The surface covered by this binder lay on the DH domain of human Rho guanine nucleotide exchange factor 40, where a proline-rich loop ran beside a helix bearing both hydrophobic and charged side chains. Nothing here was measured; every structure and every outcome was a computed prediction.

The target sequence was: AQQRLVSELIACEQDYVATLSEPVPPPGPELTPELRGTWAAALSARERLRSFHRTHFLRELQGCATHPLRIGACFLRHGDQFSLYAQYVKHRHKLENGLAALSPLSKGSMEAGPYLPRALQQPLEQLTRYGRLLEELLREAGPELSSECRALGAAVQLLREQEARGRDL

The starting minibinder, 67 residues long, was: SEEEAERLANAILAFWDVIYANPGIDEDEAERVIRRVLREQGIADENLDRYFEVIIRMWRAWKRLRQ

Co-folded model of the target and the binder:
Amino acid sequence: AQQRLVSELIACEQDYVATLSEPVPPPGPELTPELRGTWAAALSARERLRSFHRTHFLRELQGCATHPLRIGACFLRHGDQFSLYAQYVKHRHKLENGLAALSPLSKGSMEAGPYLPRALQQPLEQLTRYGRLLEELLREAGPELSSECRALGAAVQLLREQEARGRDL
Amino acid sequence: SEEEAERLANAILAFWDVIYANPGIDEDEAERVIRRVLREQGIADENLDRYFEVIIRMWRAWKRLRQ
């Protein structure tokens, strides 16, 4: 059961890397300077997330394939990278609000860019998936007081904090 | 790196400025524009091919949507 959960987590990570590599819709032709800056910030944050997950995190999870309870430490080592998620969600909120204010172009953007809502929600959805899988792994480990089980619990808390912080920004 | 991600974001925006001013360009010209904007933003040579793929896939997806 623990091995199945780690395999599921690794597959989930591979899918997430592929999703972050999908093309983001272009900005509209008439962006205000403020909206242009927000778009640049969102694109930059998305690329930082993609680079971290593609070049580092996937490999670290794969290294835990035979030691499932080490997964918690993988997340905790990269708390700084996971803190980028709240900033990304903040930029998403600003983009959604700004694009909605562009009445004639918003209709065109909404029809031409069905990717924008999905692409902007994917990091938040991924945090939820990580949290669920780590909670299941912790339940499979049972009521142990080992440092690895404490690390799993701390990793769940880290992920929940980033999810909550992103919603409040 | 954070600096490289910011440079990519700015190259993406610069690319679309050109595309909106020249909507009829073909793929060969789009490729040349992408490489130019990446170099103008200071993207290191070792990253040019990877970031080129990021932007050309955006253009191809957009072109398909507009047909």

The binder's first helix made most of the contacts. Its Glu2 and Asp17 formed salt bridges with target Arg48 and Arg36, while Ala5, Leu8, Ala9, Ile12 and Leu13 lined the target helix, and Trp16 and Tyr20 met the loop. The third helix added contacts alongside. Each candidate was made from, and compared with, the best design so far, called the reference.

For the first candidate, Leu13 to Tyr, Ile43 to Val, Arg57 to Gly and Met58 to Gln, the model reported greatly impaired binding. Leu13 had nestled among target Pro27, Arg36, Trp39 and Ala40, where a tyrosine ring may have been too bulky, but no reliable pose emerged to show it.

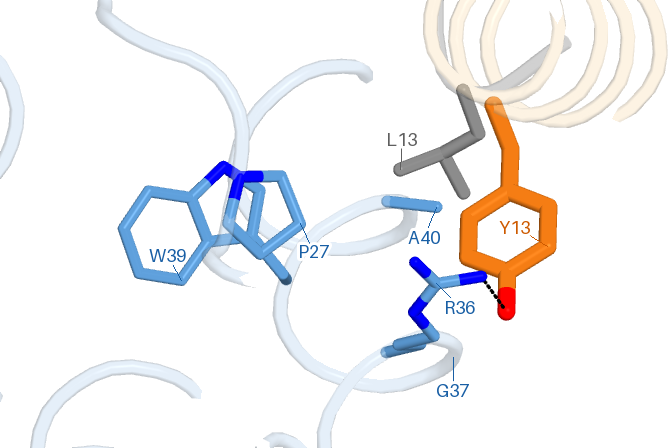
Leu13 to Tyr is shown near target Pro27, Arg36, Trp39 and Ala40, with the old side chain gray, the new one orange and target residues blue. Throughout, dashed lines are the polar contacts of just the one model drawn; the text goes by what most predictions agree on, which may be fewer bonds.

Next came Glu6 to Thr, Tyr20 to Phe and Trp62 to Ile; binding dropped sharply, per the model. Tyr20 had hydrogen-bonded to the backbone of target Pro27. Phenylalanine, lacking the hydroxyl, lost that bond and rested against target Pro26 and Arg36. Ile62 still reached target Pro26.

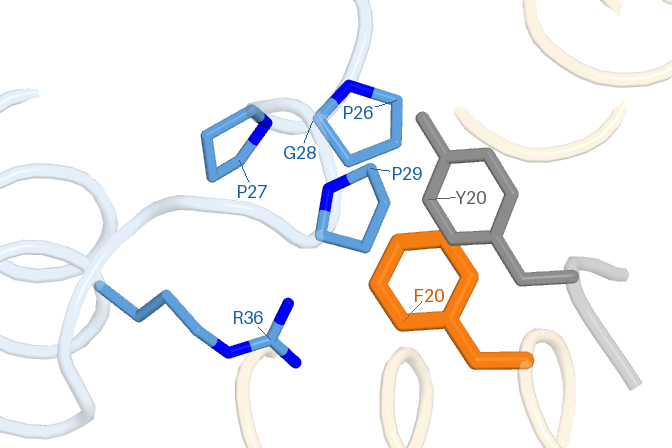
Tyr20 to Phe is shown with target Pro26 through Pro29 and Arg36.

The form with Ala5 to Gln, Ala9 to Thr, Asp17 to Trp and Arg57 to His was predicted to grip far less tightly, and could not be placed with confidence. Both alanines had sat against the target helix, perhaps leaving little room, and tryptophan could not replace the charge that Asp17 offered target Arg36.

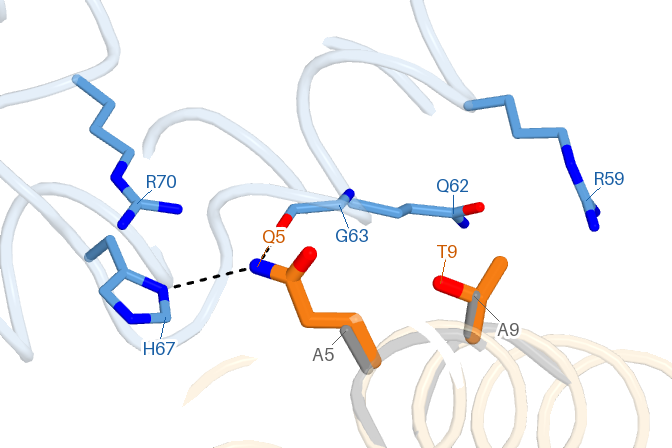
Ala5 to Gln and Ala9 to Thr are overlaid in the new pose, near target Arg59, Gln62 and His67.

As for Glu3 to Asp, Leu8 to Phe, Ile12 to Leu and Leu48 to Arg, they left predicted affinity about as it was. Positions 8 and 12 stayed hydrophobic and kept their partners, target Glu47 and Leu43, while the other two made no lasting contact. The reference stood.

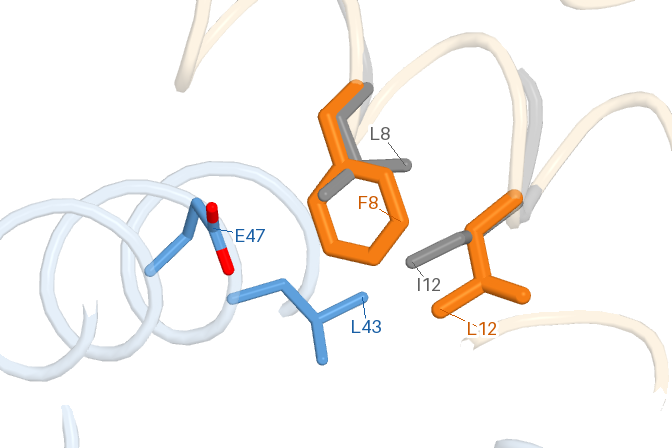
Ile12 to Leu and Leu8 to Phe are shown with target Leu43 and Glu47.

Modelling Trp16 to Ile, Arg50 to Tyr, Met58 to Arg and Ala61 to Arg gave severely impaired binding and no trustworthy pose. The edits removed a salt bridge to target Glu47, took a broad ring off target Pro26 and Pro27, and put positive charges where nonpolar side chains had met target Pro23. Any of these could have mattered.

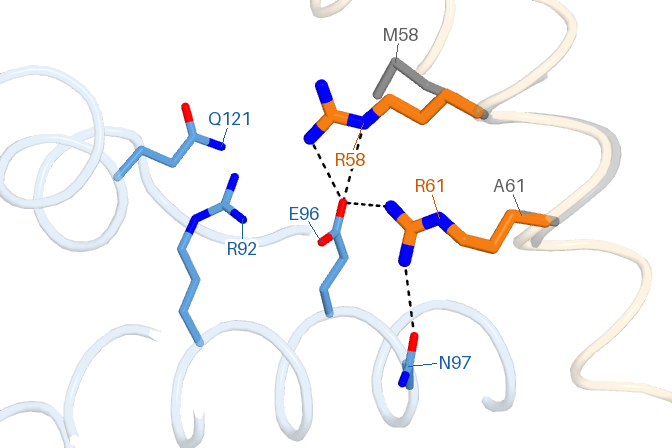
Met58 to Arg and Ala61 to Arg are overlaid in the new pose, near target Arg92, Glu96, Asn97 and Gln121.

With Leu13 to Glu, Arg39 to Ala, Asn47 to Asp and Met58 to Gln, computed binding fell steeply. Glu13 gave up leucine's contacts and touched only target Gly37, suggesting that a carboxylate suited this largely nonpolar patch poorly. Gln58 gained a hydrogen bond to the backbone of target Val24, but binder Tyr20 lost its own to the loop.

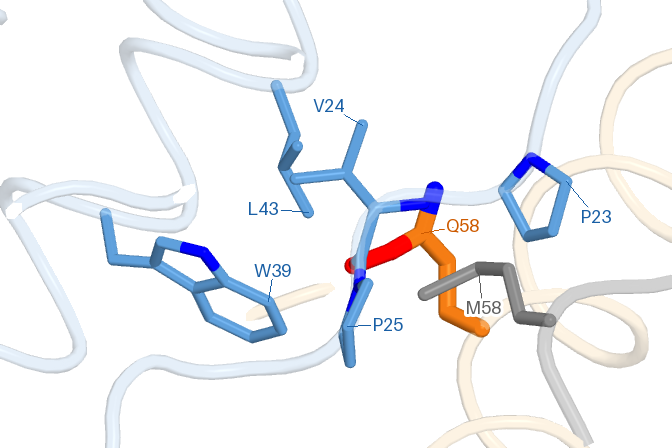
Met58 to Gln is shown with target Pro23, Val24 and Leu43.

The binder carrying Leu8 to Lys, Leu13 to His, Trp16 to Ile and Tyr20 to Asn was expected to hold far more loosely. Its position became uncertain, plausibly because the face that had stretched from target Glu47 to the prolines lost much of its hydrophobic surface.

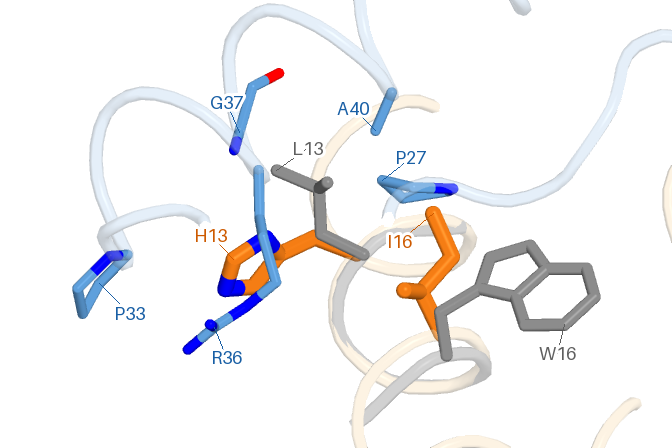
Leu13 to His and Trp16 to Ile are overlaid in the new pose, near target Pro27, Arg36 and Ala40.

Together, Ile12 to Met, Met58 to Gln, Ala61 to Val and Leu65 to Arg improved predicted affinity. Met12 stayed on target Leu43 and Val61 on target Pro23. Gln58 now also touched target Glu22, with which Arg65 formed a new salt bridge. The binder shifted, moving its Tyr20 hydrogen bond to the backbone of target Pro26. No single edit could take the credit, and all four entered the reference.

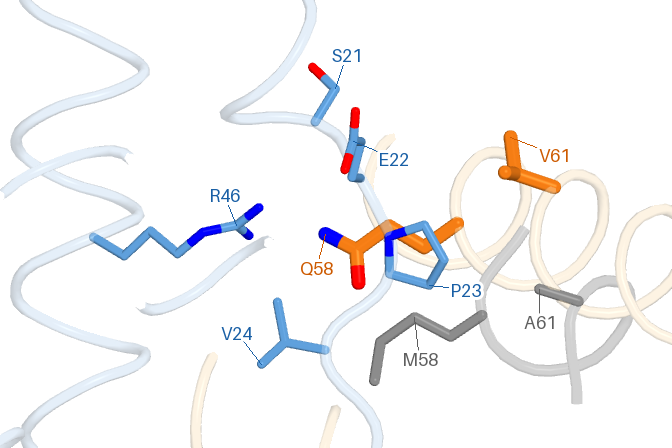
Met58 to Gln and Ala61 to Val are shown with target Ser21 through Val24.

For Asp17 to Tyr, Tyr20 to Ser, Val54 to Lys and Arg65 to Asn, the model returned much poorer binding, without a dependable pose. The charges that had paired with target Arg36 and Glu22 were gone, and serine was probably too short to cover the loop as tyrosine had.

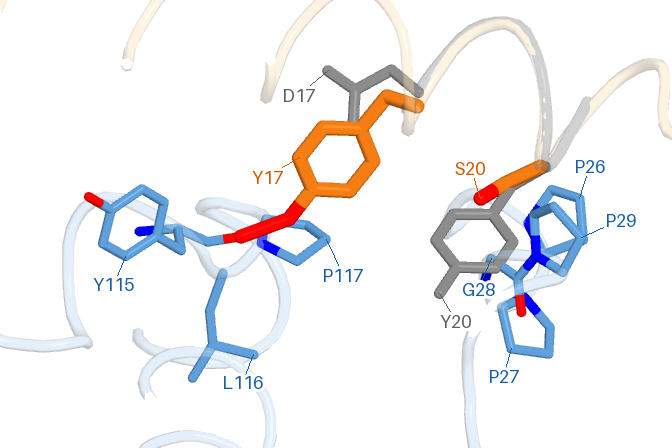
Tyr20 to Ser and Asp17 to Tyr are overlaid in the new pose, near target Pro26 through Pro29 and Tyr115.

Then came Ala5 to Ser, Met12 to Ile, Leu13 to Ala and Arg35 to Glu; binding held roughly steady, per the model. Ala13 only grazed the patch that leucine had filled, and the shifted binder lost its salt bridge to target Arg48. Perhaps in compensation, Ser5 hydrogen-bonded to target Ser44 and Ile12 met target Ala40 as well as Leu43. The edits were not kept.

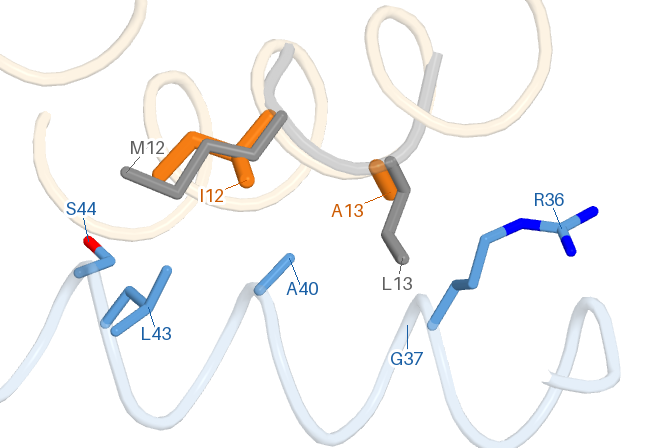
Leu13 to Ala and Met12 to Ile are overlaid in the new pose, near target Arg36, Ala40 and Leu43.

The candidate with Leu8 to Ser, Ala9 to Ser, Asp17 to Tyr and Tyr20 to Phe had a far weaker predicted grip and no clear placement. It put polar groups where nonpolar ones had met the target helix, and removed both the charge facing target Arg36 and the hydroxyl at the loop.

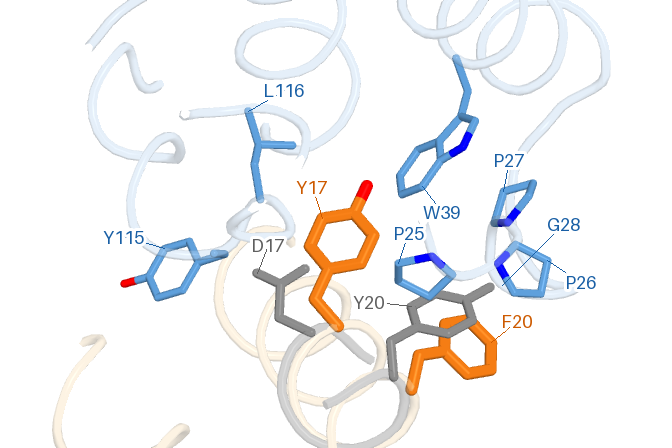
Tyr20 to Phe and Asp17 to Tyr are overlaid in the new pose, near target Pro25 through Gly28 and Trp39.

Turning to Leu13 to Ala, Arg35 to Glu, Asp45 to Glu and Arg65 to Leu, these greatly weakened predicted affinity. They removed leucine's bulk near target Trp39 and the salt bridge to target Glu22, while positions 35 and 45 had made no stable contact. With the pose unresolved, the cause stayed open.

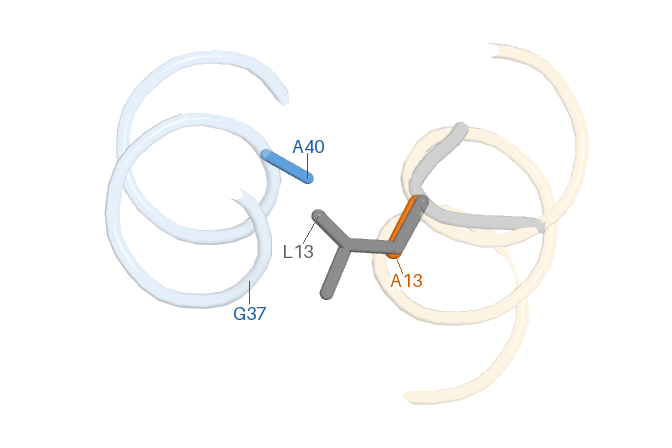
Leu13 to Ala is overlaid in the new pose, near target Gly37 and Ala40.

The model's answer for Leu13 to Met, Trp16 to Phe and Tyr20 to Gln was strongly impaired binding. In a shifted pose, Met13 lacked leucine's contacts with target Trp39 and Leu43, and Phe16 offered the loop a smaller ring. Gln20 touched only target Pro29, without tyrosine's hydrogen bond.

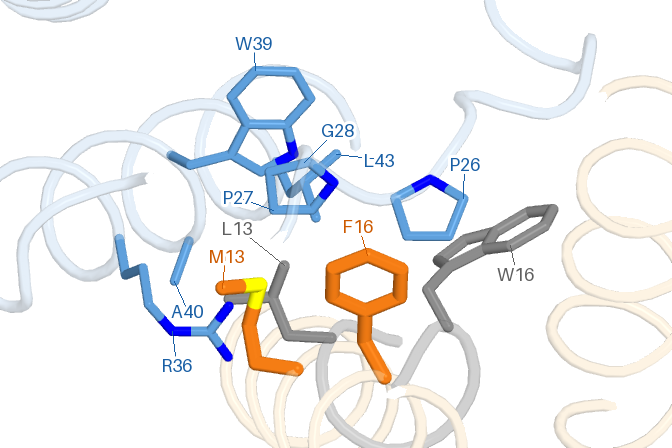
Leu13 to Met and Trp16 to Phe are shown with target Pro26, Pro27, Arg36 and Ala40.

With Ala5 to Ser, Asn10 to Arg, Arg39 to Ala and Arg57 to Gly, binding rose, per the model. Ser5 kept alanine's contacts with target Ser44, Glu47 and Arg48, and its small hydroxyl added a hydrogen bond to that serine. The other new residues made no persistent contact, though they could have acted indirectly. This candidate became the reference.

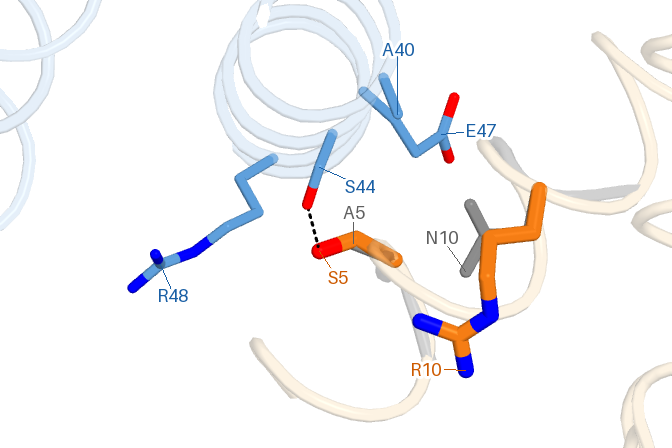
Ala5 to Ser and Asn10 to Arg are shown with target Ala40, Ser44, Glu47 and Arg48.

The form with Ser5 to Ala, Asp45 to Glu and Trp59 to Tyr was predicted to grip about as tightly, and the reference stayed. Positions 45 and 59 remained off the interface. Ala5 kept the packing but lost the bond to target Ser44, so that bond alone probably did not explain the preceding gain.

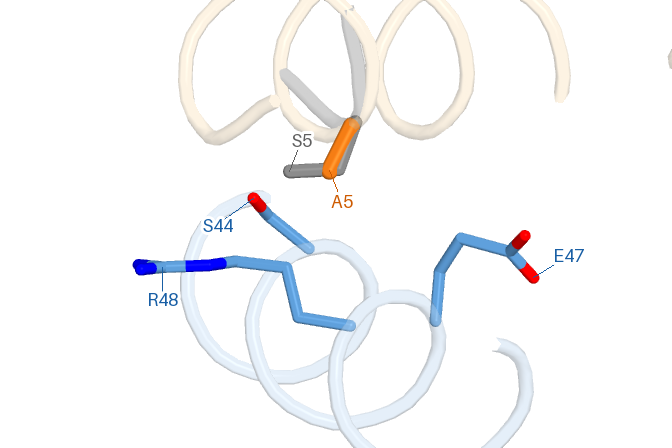
Ser5 to Ala is shown with target Ser44, Glu47 and Arg48.

As for Ser5 to Gln, Glu6 to Asn, Tyr20 to Ser and Gln58 to Ser, they cut predicted affinity sharply and left no credible pose. Glutamine may have crowded the target helix near Ser44, while the serines shortened side chains that had reached both ends of the target loop.

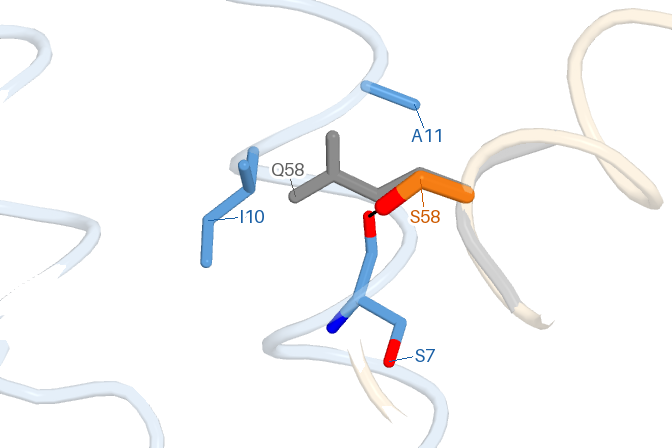
Gln58 to Ser is overlaid in the new pose, near target Ser7, Ile10 and Ala11.

For Glu6 to Thr, Leu8 to Asn, Met12 to Val and Gln58 to Val, the model gave heavily impaired binding and an uncertain placement. The old residues had met target Ser44, Glu47, Leu43 and Pro23, respectively. All the replacements are poorer helix formers, so the binder's own structure may also have suffered.

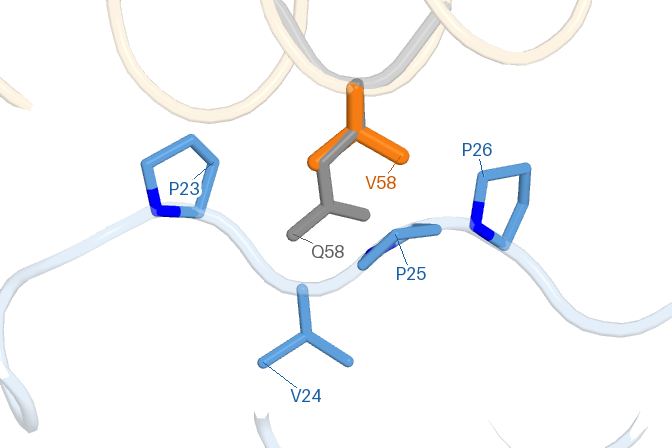
Gln58 to Val is overlaid in the new pose, near target Pro23 through Pro26.

Next were Glu2 to Asp, Leu8 to Phe, Ala9 to Pro and Gly57 to Arg; computed binding plunged, with no settled pose. Phe8 and Arg57 had been tolerated before, making proline the likeliest cause. It could have distorted the binder's helix just where Ala9 had fitted against target Ala40, Leu43 and Ser44.

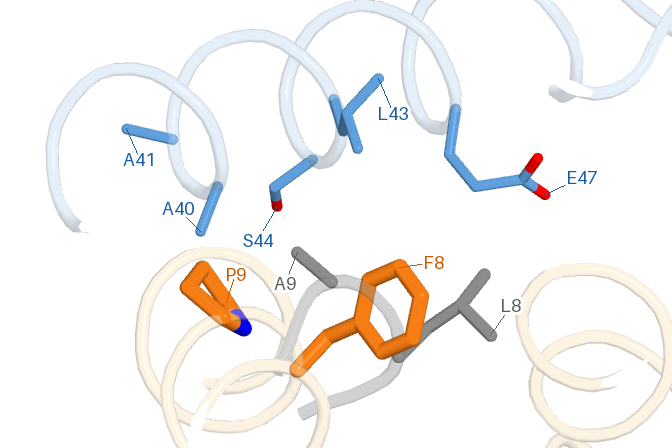
Ala9 to Pro and Leu8 to Phe are shown with target Ala40, Leu43, Ser44 and Glu47.

The form with Leu13 to Ala, Asp45 to Glu and Arg65 to Leu was predicted to grip more tightly, and became the reference. Leu65 traded the salt bridge with target Glu22 for nonpolar contact with target Pro25, while neither Ala13 nor Glu45 steadily touched the target. The binder shifted, bringing its Leu8 onto target Ser44 and its Met12 onto target Ala40, and releasing the salt bridge to target Arg48. These same edits had fared badly alongside Arg35 to Glu on an earlier reference, a dependence on context that the contacts did not explain.

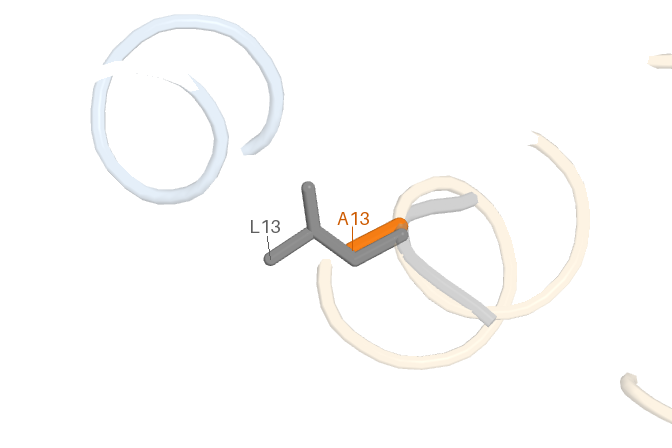
Leu13 to Ala is overlaid in the new pose, with no target residue near enough to draw.

That candidate was the best overall, with a confidently modelled interface and far better predicted binding than the start. Its sequence was: SEEESERLARAMAAFWDVIYANPGIDEDEAERVIRRVLAEQGIAEENLDRYFEVIIGQWRVWKRLRQ

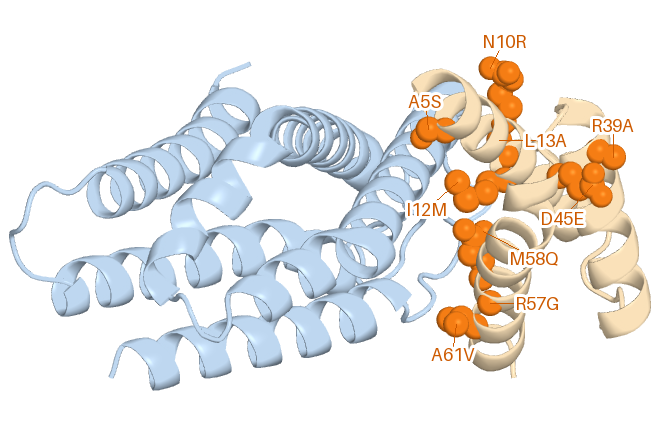
The whole final complex is shown with the target pale blue, the binder pale orange and side chains that differ from the start as orange spheres.

Against the target helix, the predictions favored small binder residues, serine or alanine at 5 and alanine at 9, with larger hydrophobic ones at 8 and 12. They favored keeping Asp17 opposite target Arg36 and binder Arg50 opposite target Glu47. Position 13 accepted leucine or, in some settings, alanine. Against the proline-rich loop, they favored Trp16 and Tyr20, plausibly because broad rings suit prolines and the tyrosine hydroxyl can reach exposed backbone, with support from nonpolar Val61, Trp62 and Leu65.

Because edits always came in groups, these preferences remained inferences. Still, predicted binding fell far in every candidate that replaced binder Ala9, Trp16, Asp17 or Tyr20, or put glutamine at 5, and those were the clearest edits to avoid.